Biochemist: The target is a bacterial DUF86 domain-containing protein: MRPEDTVRLRHLTEAATKAIGYSTDRTRADLDSDELLRLGLTKLVEIVGEAAKQVSPEVRTSYPEVPWTAAARMRDRLIHHYFDINLDLLWQTVTTDLPQLLAALPDIDDADPDLV

The starting nanobody, numbered sequentially along its chain, is: QVQLQESGGGLVQAGGSLRLSCAASGRTSSIVLVGWFRQAPGKEREFVAAIVIKTGFTNYADSVKGRFTISRDNAKNTVYLQMNSLKPEDTAVYYCAALVIVNDTSTSYYWGQGTQVTVSS

Predicted starting complex, target first:
């Protein structure tokens, strides 16, 4: 795995893990009442989508079980409704889609000692 | 379907160290991440640290960054929390929790029973 792809996967994992962590012990209703949470989760999902979009064809081919296209489109789904951000979709993305993405990622720590 | 057992809590003086363990059993292959949370008397449970099981990536609450280290041993299905430079405000019951993929559309947390950490001044 090239160093550029390792960095992108690290950024993806960091953003996804932060979003999941910020949503722990929270509810969907908190997205309506807590602007900092709402904006923070939105930004973290955008970071995940951009990192997934930047992963090379070589990594995508090596790990076809990862939903690269769906991950990359996470940002686009939110931006499509810019004036009325779809908070149900944001919540589903953070609480379901991001955990599933993390579970599908390759094991970076055990795959190559010089990468992590 | 996933059971978690914490250990390693106790009484320690400020500035001291403790290492907590969280042993997972059951259907551990569905675990996405393991986190540590803590709850002091009369307060809401708060996030402390988490590790993504597949990648080893870690995340910490600001209040513990630089003092606490989360790590994993996947062969033993165990996650550790090394707590250094402990302060009285770290006194709490510490819980480990596993975020588990239940099916294609849902996830769930499974919680351990908690272990008491008391930091005396």
């Amino acid at each position: 795995m090239r160093p550029e792809d390792t960095v992108r996967l690290r950024h993806l994992t960091e953003a996804a893990t932060k979003a999941i962590g910020y949503s722990t012990d929270r509810t969907r209703a908190d997205l309506d009442s807590d602007e900092l949470l709402r904006l923070g989760l939105t930004k973290l999902v955008e970071i995940v989508g951009e990192a997934a979009k930047q992963v090379s064809p070589e990594v995508r081919t090596s790990y076809p079980e990862v939903p690269w296209t769906a991950a990359a489109r996470m940002r686009d789904r939110l931006i499509h409704h810019y004036f009325d951000i779809n908070l149900d979709l944001l919540w589903q993305t953070v609480t379901t889609d991001l955990p599933q993405l993390l579970a599908a990622l390759p094991d970076i720590d055990d795959a190559d000692p010089d990468l992590v | 379907q996933v059971q978690l057992q914490e250990s390693g809590g106790g009484l320690v003086q400020a500035g001291g160290s403790l290492r907590l363990s969280c042993a997972a059993s059951g259907r551990t292959s569905s675990i996405v991440l393991v986190g540590w949370f803590r709850q002091a008397p009369g307060k809401e449970r708060e996030f402390v640290a988490a590790i993504v099981i597949k990648t080893g990536f870690t995340n910490y609450a600001d209040s513990v960054k630089g003092r606490f280290t989360i790590s994993r041993d996947n062969a033993k299905n165990t996650v550790y929390l090394q707590m250094n430079s402990l302060k009285p405000e770290d006194t709490a019951v510490y819980y480990c929790a596993a975020l588990v993929i239940v099916n294609d559309t849902s996830t769930s947390y499974y919680w351990g029973q908690g272990t008491q950490v008391t930091v005396s001044s």

Structural biologist: All structures and binding outcomes here are computed predictions, not laboratory measurements.

Biochemist: The first trial combines F57S and L99M. The binder's Phe57, in CDR2, rests on target Thr13 and Glu14, while its Leu99, in CDR3, contacts target Ile20 and Pro99. Is the variant worse at binding than the starting design?

Structural biologist: Yes, it is predicted to be far worse, with no reliable placement on the target. Serine gives up a broad aromatic surface and methionine is more flexible than leucine, so either could be responsible. The start remains the working design.

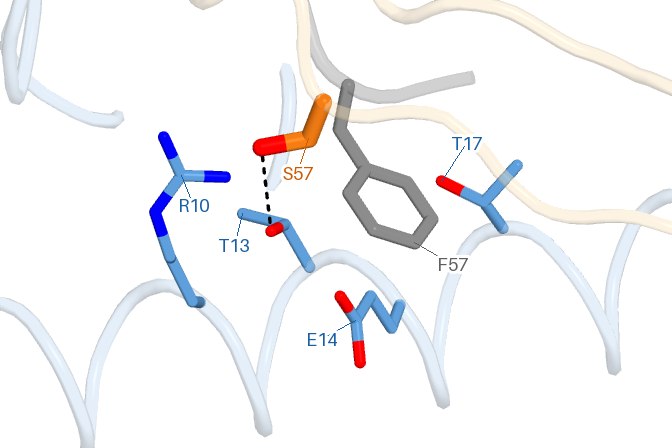
F57S near target Thr13 and Glu14, with the old side chain gray, the new one orange and target residues blue. Only one of the repeated predictions is pictured each time, with dashes for its possible hydrogen bonds; the discussion ignores those that don't recur across predictions.

Biochemist: Would K54G with L99I disrupt binding? Binder Lys54, in CDR2, lies against target Leu105 and Pro106, and Leu99 against Ile20 and Pro99.

Structural biologist: Yes, predicted binding is severely disrupted, so neither is kept. No dependable pose emerges. Glycine removes lysine's long packing surface, while isoleucine branches nearer the backbone and may fit less well.

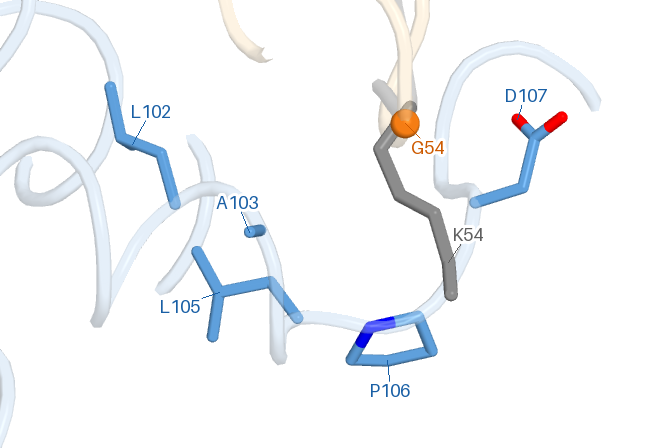
K54G beside target Leu105 and Pro106.

Biochemist: Next come D104P, T105Y and Y109H in CDR3. Asp104's backbone hydrogen-bonds to target Gln100, Thr105 grazes Thr96 and Gln100, and Tyr109 both contacts and hydrogen-bonds to Thr24. Would you expect these to destabilise the complex?

Structural biologist: Yes, it is likely much less stable, and they are dropped. The binding position becomes uncertain. Proline could distort the loop and histidine offers a smaller ring, but the effects cannot be separated.

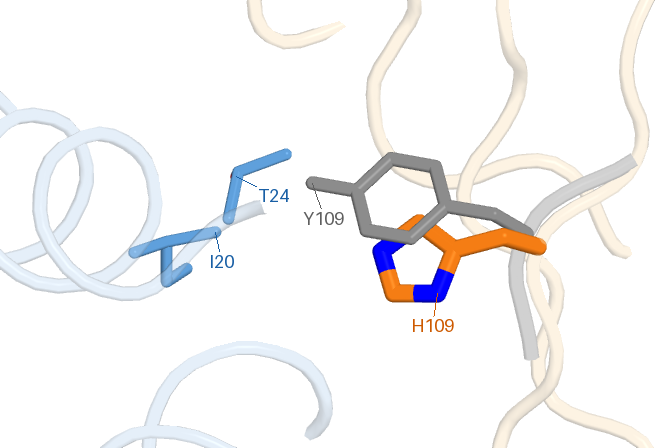
Y109H near target Ile20 and Thr24, with the variant overlaid on the earlier design's pose.

Biochemist: Does Y109P alone, replacing that ring against target Thr24, improve binding, or is it a liability?

Structural biologist: It's a predicted liability, so tyrosine stays. The variant has no trustworthy pose. Proline lacks tyrosine's reach and hydroxyl and constrains the backbone, which suggests this position needs a large side chain, an ordinary backbone or both.

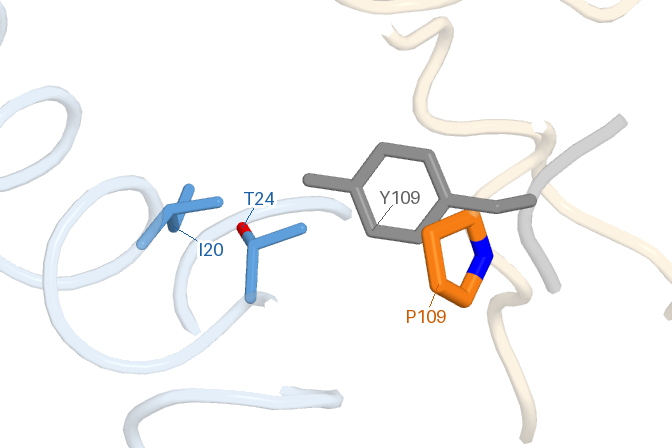
Y109P beside target Ile20 and Thr24.

Biochemist: Consider I101Y, T105Y and T107V. In CDR3, Ile101 touches target Gln100, Thr105 brushes Thr96 and Gln100, and Thr107 rests on Pro99 while hydrogen-bonding to Thr95's backbone. Is this variant a worse binder?

Structural biologist: Yes, far worse in the prediction, and it is discarded. Its placement is unresolved. Two tyrosines might crowd the target helix, and valine cannot make threonine's side-chain hydrogen bond.

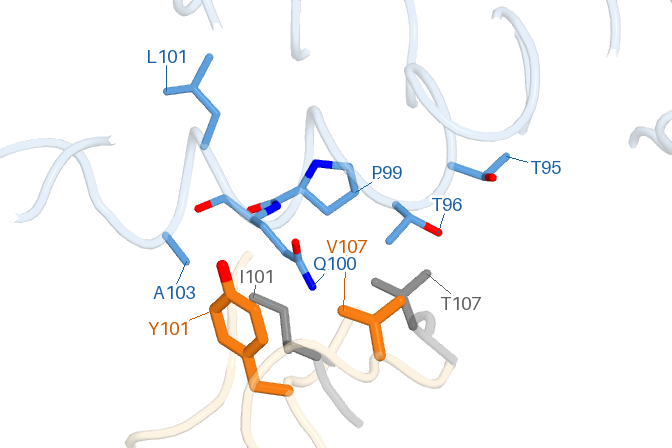
T107V and I101Y near target Thr95, Pro99 and Gln100, with the variant overlaid on the earlier design's pose.

Biochemist: Would N59Q with I101V disrupt binding? Asn59, in CDR2, only skims target Thr17 and Lys18, while Ile101 meets Gln100.

Structural biologist: No, predicted binding looks essentially undisturbed, and the working design stays as it is. The longer Gln59 settles against Thr17 and Lys18, and Val101 still reaches Gln100. These conservative substitutions seem tolerated together, though the added contact brings no net gain.

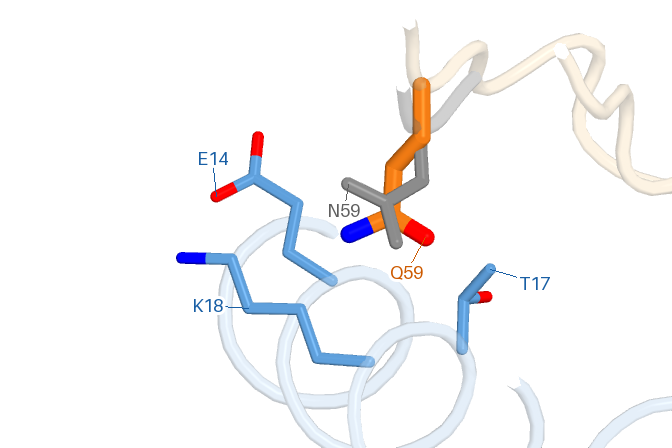
N59Q beside target Glu14, Thr17 and Lys18.

Biochemist: Binder Asn103, in CDR3, makes a backbone hydrogen bond to target Gln100. Would you expect N103F to destabilise the complex?

Structural biologist: Yes, it is likely destabilised, so asparagine stays. Phe103 makes no consistent target contact, and binder Val52 loses its contact with Thr17. Since the missing hydrogen bond came from the backbone, I suspect the ring changes how the loop sits.

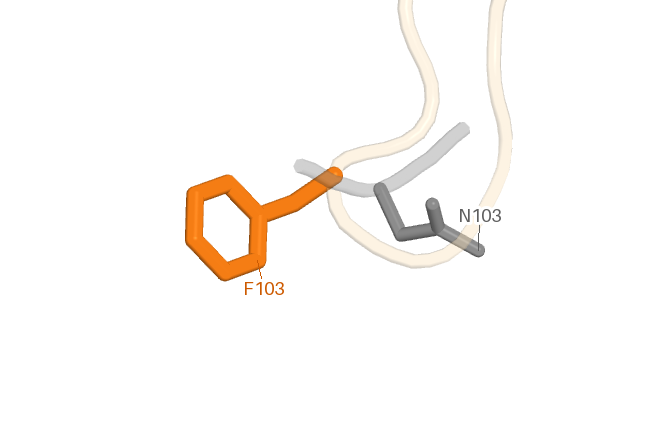
N103F, with no target residue near enough to draw.

Biochemist: Does T55R with N103Y help, or is it a liability? Thr55, in CDR2, lightly touches target Thr13, Leu105, Pro106 and Asp109, and Asn103 has that bond to Gln100.

Structural biologist: It's a large predicted liability and is not retained. No convincing pose appears. A ring at 103 may again disturb the loop, although the bulky, charged Arg55 could also contribute.

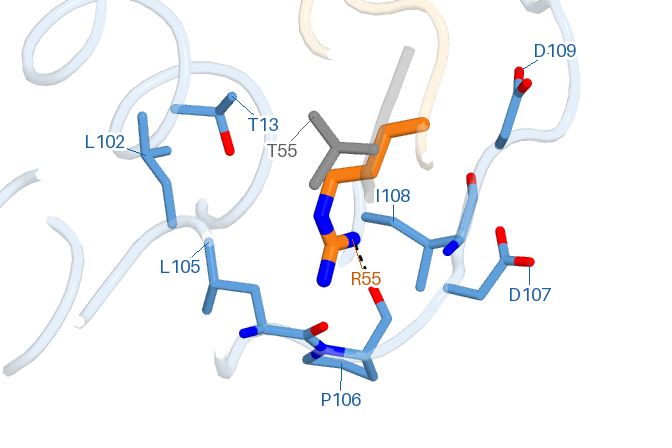
T55R near target Leu105, Pro106 and Asp109.

Biochemist: Ala50, in the binder's CDR2, has no persistent target contact. Is the A50P variant worse at binding?

Structural biologist: No, it is predicted to be better and becomes the working design. Pro50 packs against target Thr17. Its ring plausibly fills space that alanine leaves empty, and may also stiffen the start of CDR2.

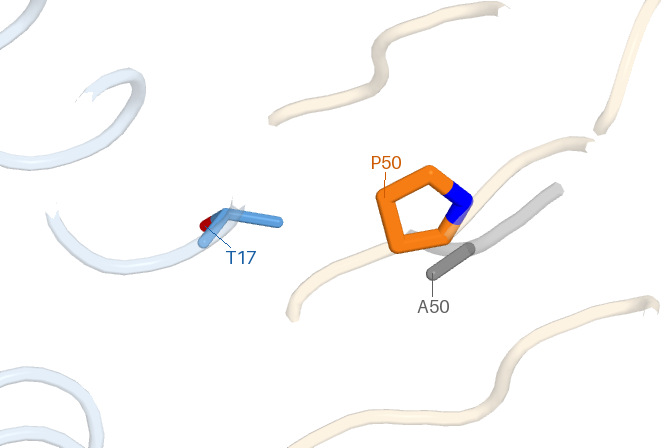
A50P beside target Thr17.

Biochemist: Would F57E with D104S disrupt binding? Phe57 now covers target Thr13, Glu14 and Thr17, and Asp104's backbone bonds to Gln100.

Structural biologist: Yes, modelled binding weakens, so both are dropped. Ser104 preserves the backbone bond. Glu57 touches Arg10 and Thr13 and forms a salt bridge with Arg10, but leaves Glu14 and Thr17. The charge pair may not repay the lost aromatic packing, though serine's share is unknown.

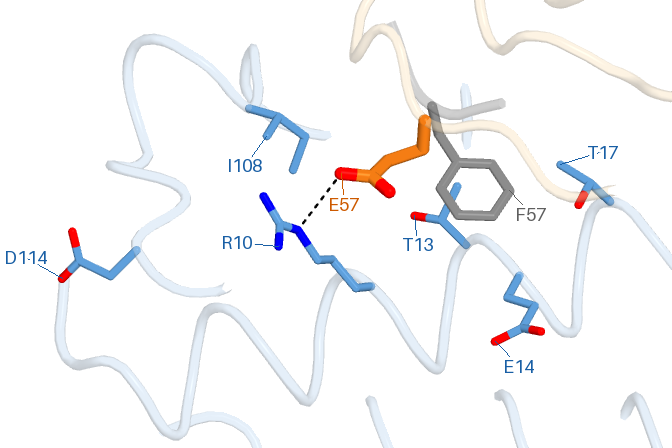
F57E near target Arg10, Thr13, Glu14 and Thr17.

Biochemist: Would you expect T107R with Y109H to destabilise the complex? Thr107 contacts target Pro99 and bonds to Thr95's backbone, while Tyr109 engages Thr24.

Structural biologist: Yes, it is likely greatly destabilised, and the working design is unchanged. The pose is uncertain. Arginine may be too long for this spot, and histidine may cover Thr24 poorly.

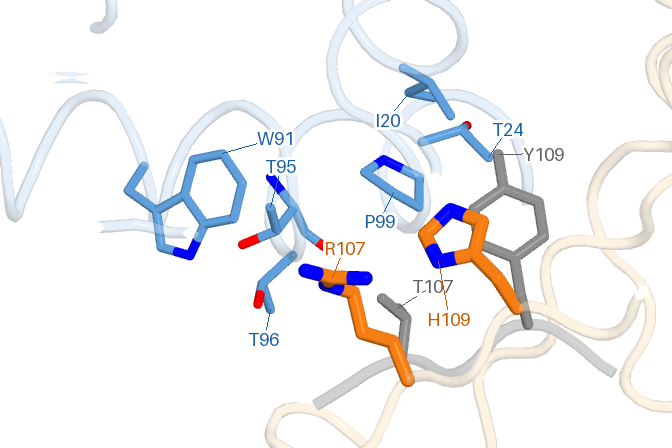
T107R and Y109H near target Thr24, Thr95 and Pro99.

Biochemist: Take I101M, T107P and Y109W. Ile101 touches target Gln100, while Thr107 and Tyr109 hydrogen-bond to Thr95 and Thr24. Is that an improvement or a liability?

Structural biologist: It improves predicted binding, and all three enter the working design. Met101 spans Pro99 and Gln100, Pro107 sits on Thr96 and Pro99, and Trp109 covers Ile20 and Thr24. Both hydrogen bonds go, as does Asp104's. Elsewhere, binder Val32 reaches Ala103, Val52 reaches Thr13, and Phe57 shifts from Glu14 and Thr17 toward Thr6. Broader nonpolar packing seems to outweigh the lost bonds, but no single substitution can take the credit.

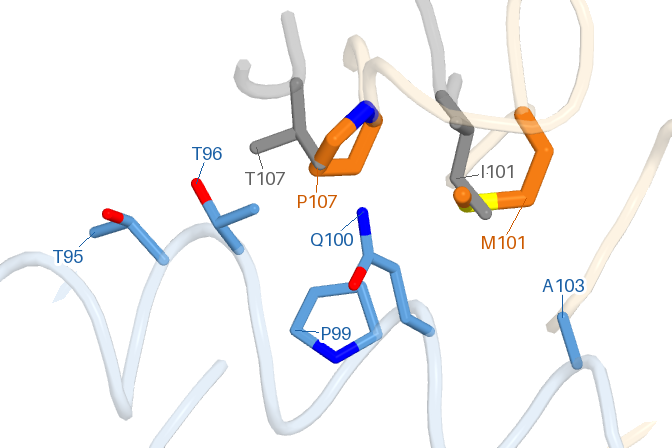
T107P and I101M beside target Thr96, Pro99 and Gln100.

Biochemist: Now F57D, N59Y and W109T. Phe57 contacts target Thr6, Leu9, Arg10, Thr13 and Ile108, Asn59 touches Glu14, and Trp109 covers Ile20 and Thr24. Is this variant worse?

Structural biologist: Yes, it is predicted to bind far worse and is set aside. No reliable pose is found. Replacing two large rings with small polar groups probably strips packing from both patches, while Tyr59's effect is unclear.

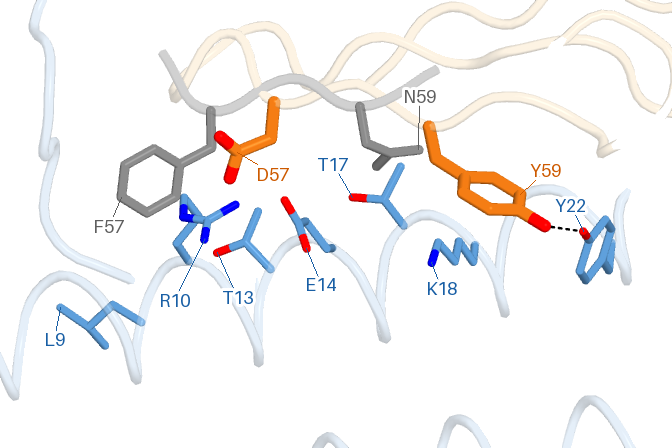
F57D and N59Y near target Arg10, Thr13 and Glu14.

Biochemist: Would V52L, G56K and L99N disrupt binding? In CDR2, Val52 touches target Thr13 and Gly56 has no regular partner. Leu99 still lies on Ile20 and Pro99.

Structural biologist: Yes, computed binding suffers heavily, and none is kept. Leu52 contacts Leu102 instead, Lys56 just brushes Asp107, and Asn99 scarcely meets Ile20 and Pro99. Binder Val32 loses Leu102 and Ala103, and Phe57 trades Thr6 for Glu14, to which Asn59 now hydrogen-bonds. Polar asparagine probably suits its nonpolar patch badly, and Leu52 may displace Val32.

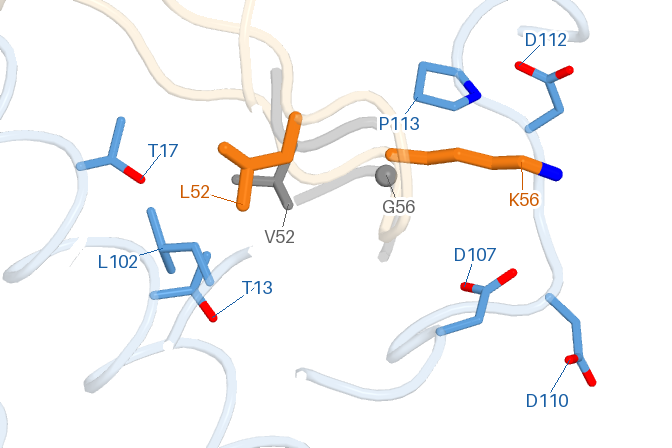
V52L and G56K near target Thr13, Leu102 and Asp107.

Biochemist: Would you expect I53A with T55V to destabilise the complex? In CDR2, Ile53 has no lasting target contact, and Thr55 now rests on target Leu105 and Ile108.

Structural biologist: No, the complex is likely stabilised, and both join the working design. Ala53 also lacks steady contacts, while Val55 keeps threonine's partners. Binder Lys54 exchanges a hydrogen bond to Ala103's backbone for packing against Ala103 and Leu105. A methyl in place of a hydroxyl plausibly suits this greasy patch, though Ala53 might help indirectly.

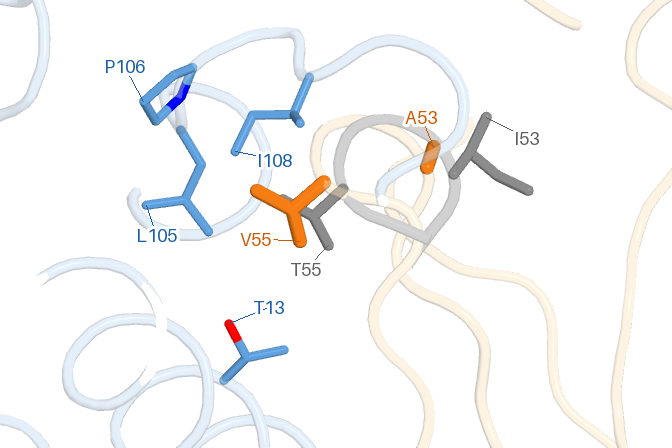
T55V and I53A near target Leu105 and Ile108.

Biochemist: Binder Pro107 sits on target Thr96 and Pro99. Does P107K improve binding, or is it a liability?

Structural biologist: It's a severe predicted liability, so proline stays. Lys107 touches Thr95 and Pro99 and hydrogen-bonds to Thr95's backbone, but leaves Thr96. The backbone bond to Gln100 moves from binder Thr105 to Asp104. That suggests the loop rearranges around a long, flexible side chain where a compact one fits better.

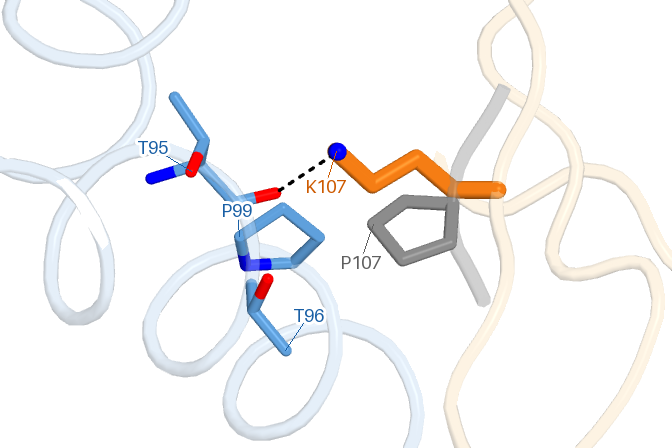
P107K beside target Thr95, Thr96 and Pro99.

Biochemist: Which design is best overall, and what does this target want?

Structural biologist: The best carries A50P, I53A, T55V, I101M, T107P and Y109W, and is predicted to bind far better than the start: QVQLQESGGGLVQAGGSLRLSCAASGRTSSIVLVGWFRQAPGKEREFVAPIVAKVGFTNYADSVKGRFTISRDNAKNTVYLQMNSLKPEDTAVYYCAALVMVNDTSPSWYWGQGTQVTVSS

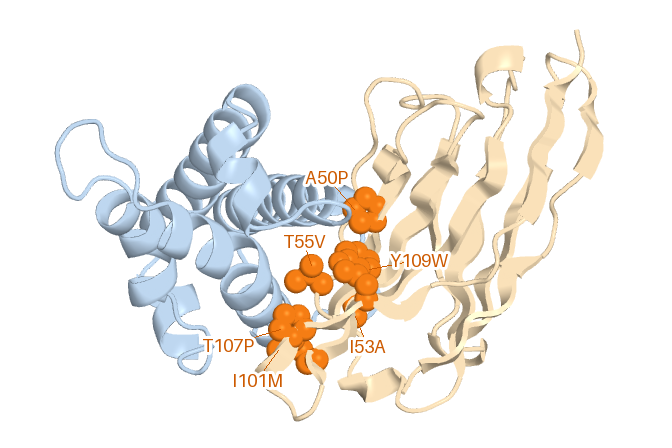
The final complex, with the target pale blue, the binder pale orange and side chains differing from the start as orange spheres.

Structural biologist: The predictions favor mostly nonpolar packing across the target's helices. Large rings suit binder positions 57, over target Leu9, Arg10 and Thr13, and 109, over Ile20 and Thr24. Compact side chains suit 50, against Thr17, and 107, against Thr96 and Pro99. Binder Leu99 and Met101 cover Ile20, Pro99 and Gln100, while Val32, Val52, Lys54 and Val55 share the patch of Leu102, Ala103, Leu105 and Ile108.

The framework contributes too, with Phe37 and Trp111 on target Thr24, Phe47 on Gly21, and Arg45 forming a salt bridge with Asp25. Binder Asn59 hydrogen-bonds to Thr17, and Thr105's backbone to Gln100.

The predictions disfavor proline at 109, lysine at 107 and phenylalanine at 103. Less certainly, because those substitutions come in groups, they argue against small or acidic residues at 57, replacing Leu99, and giving up Trp109's broad ring.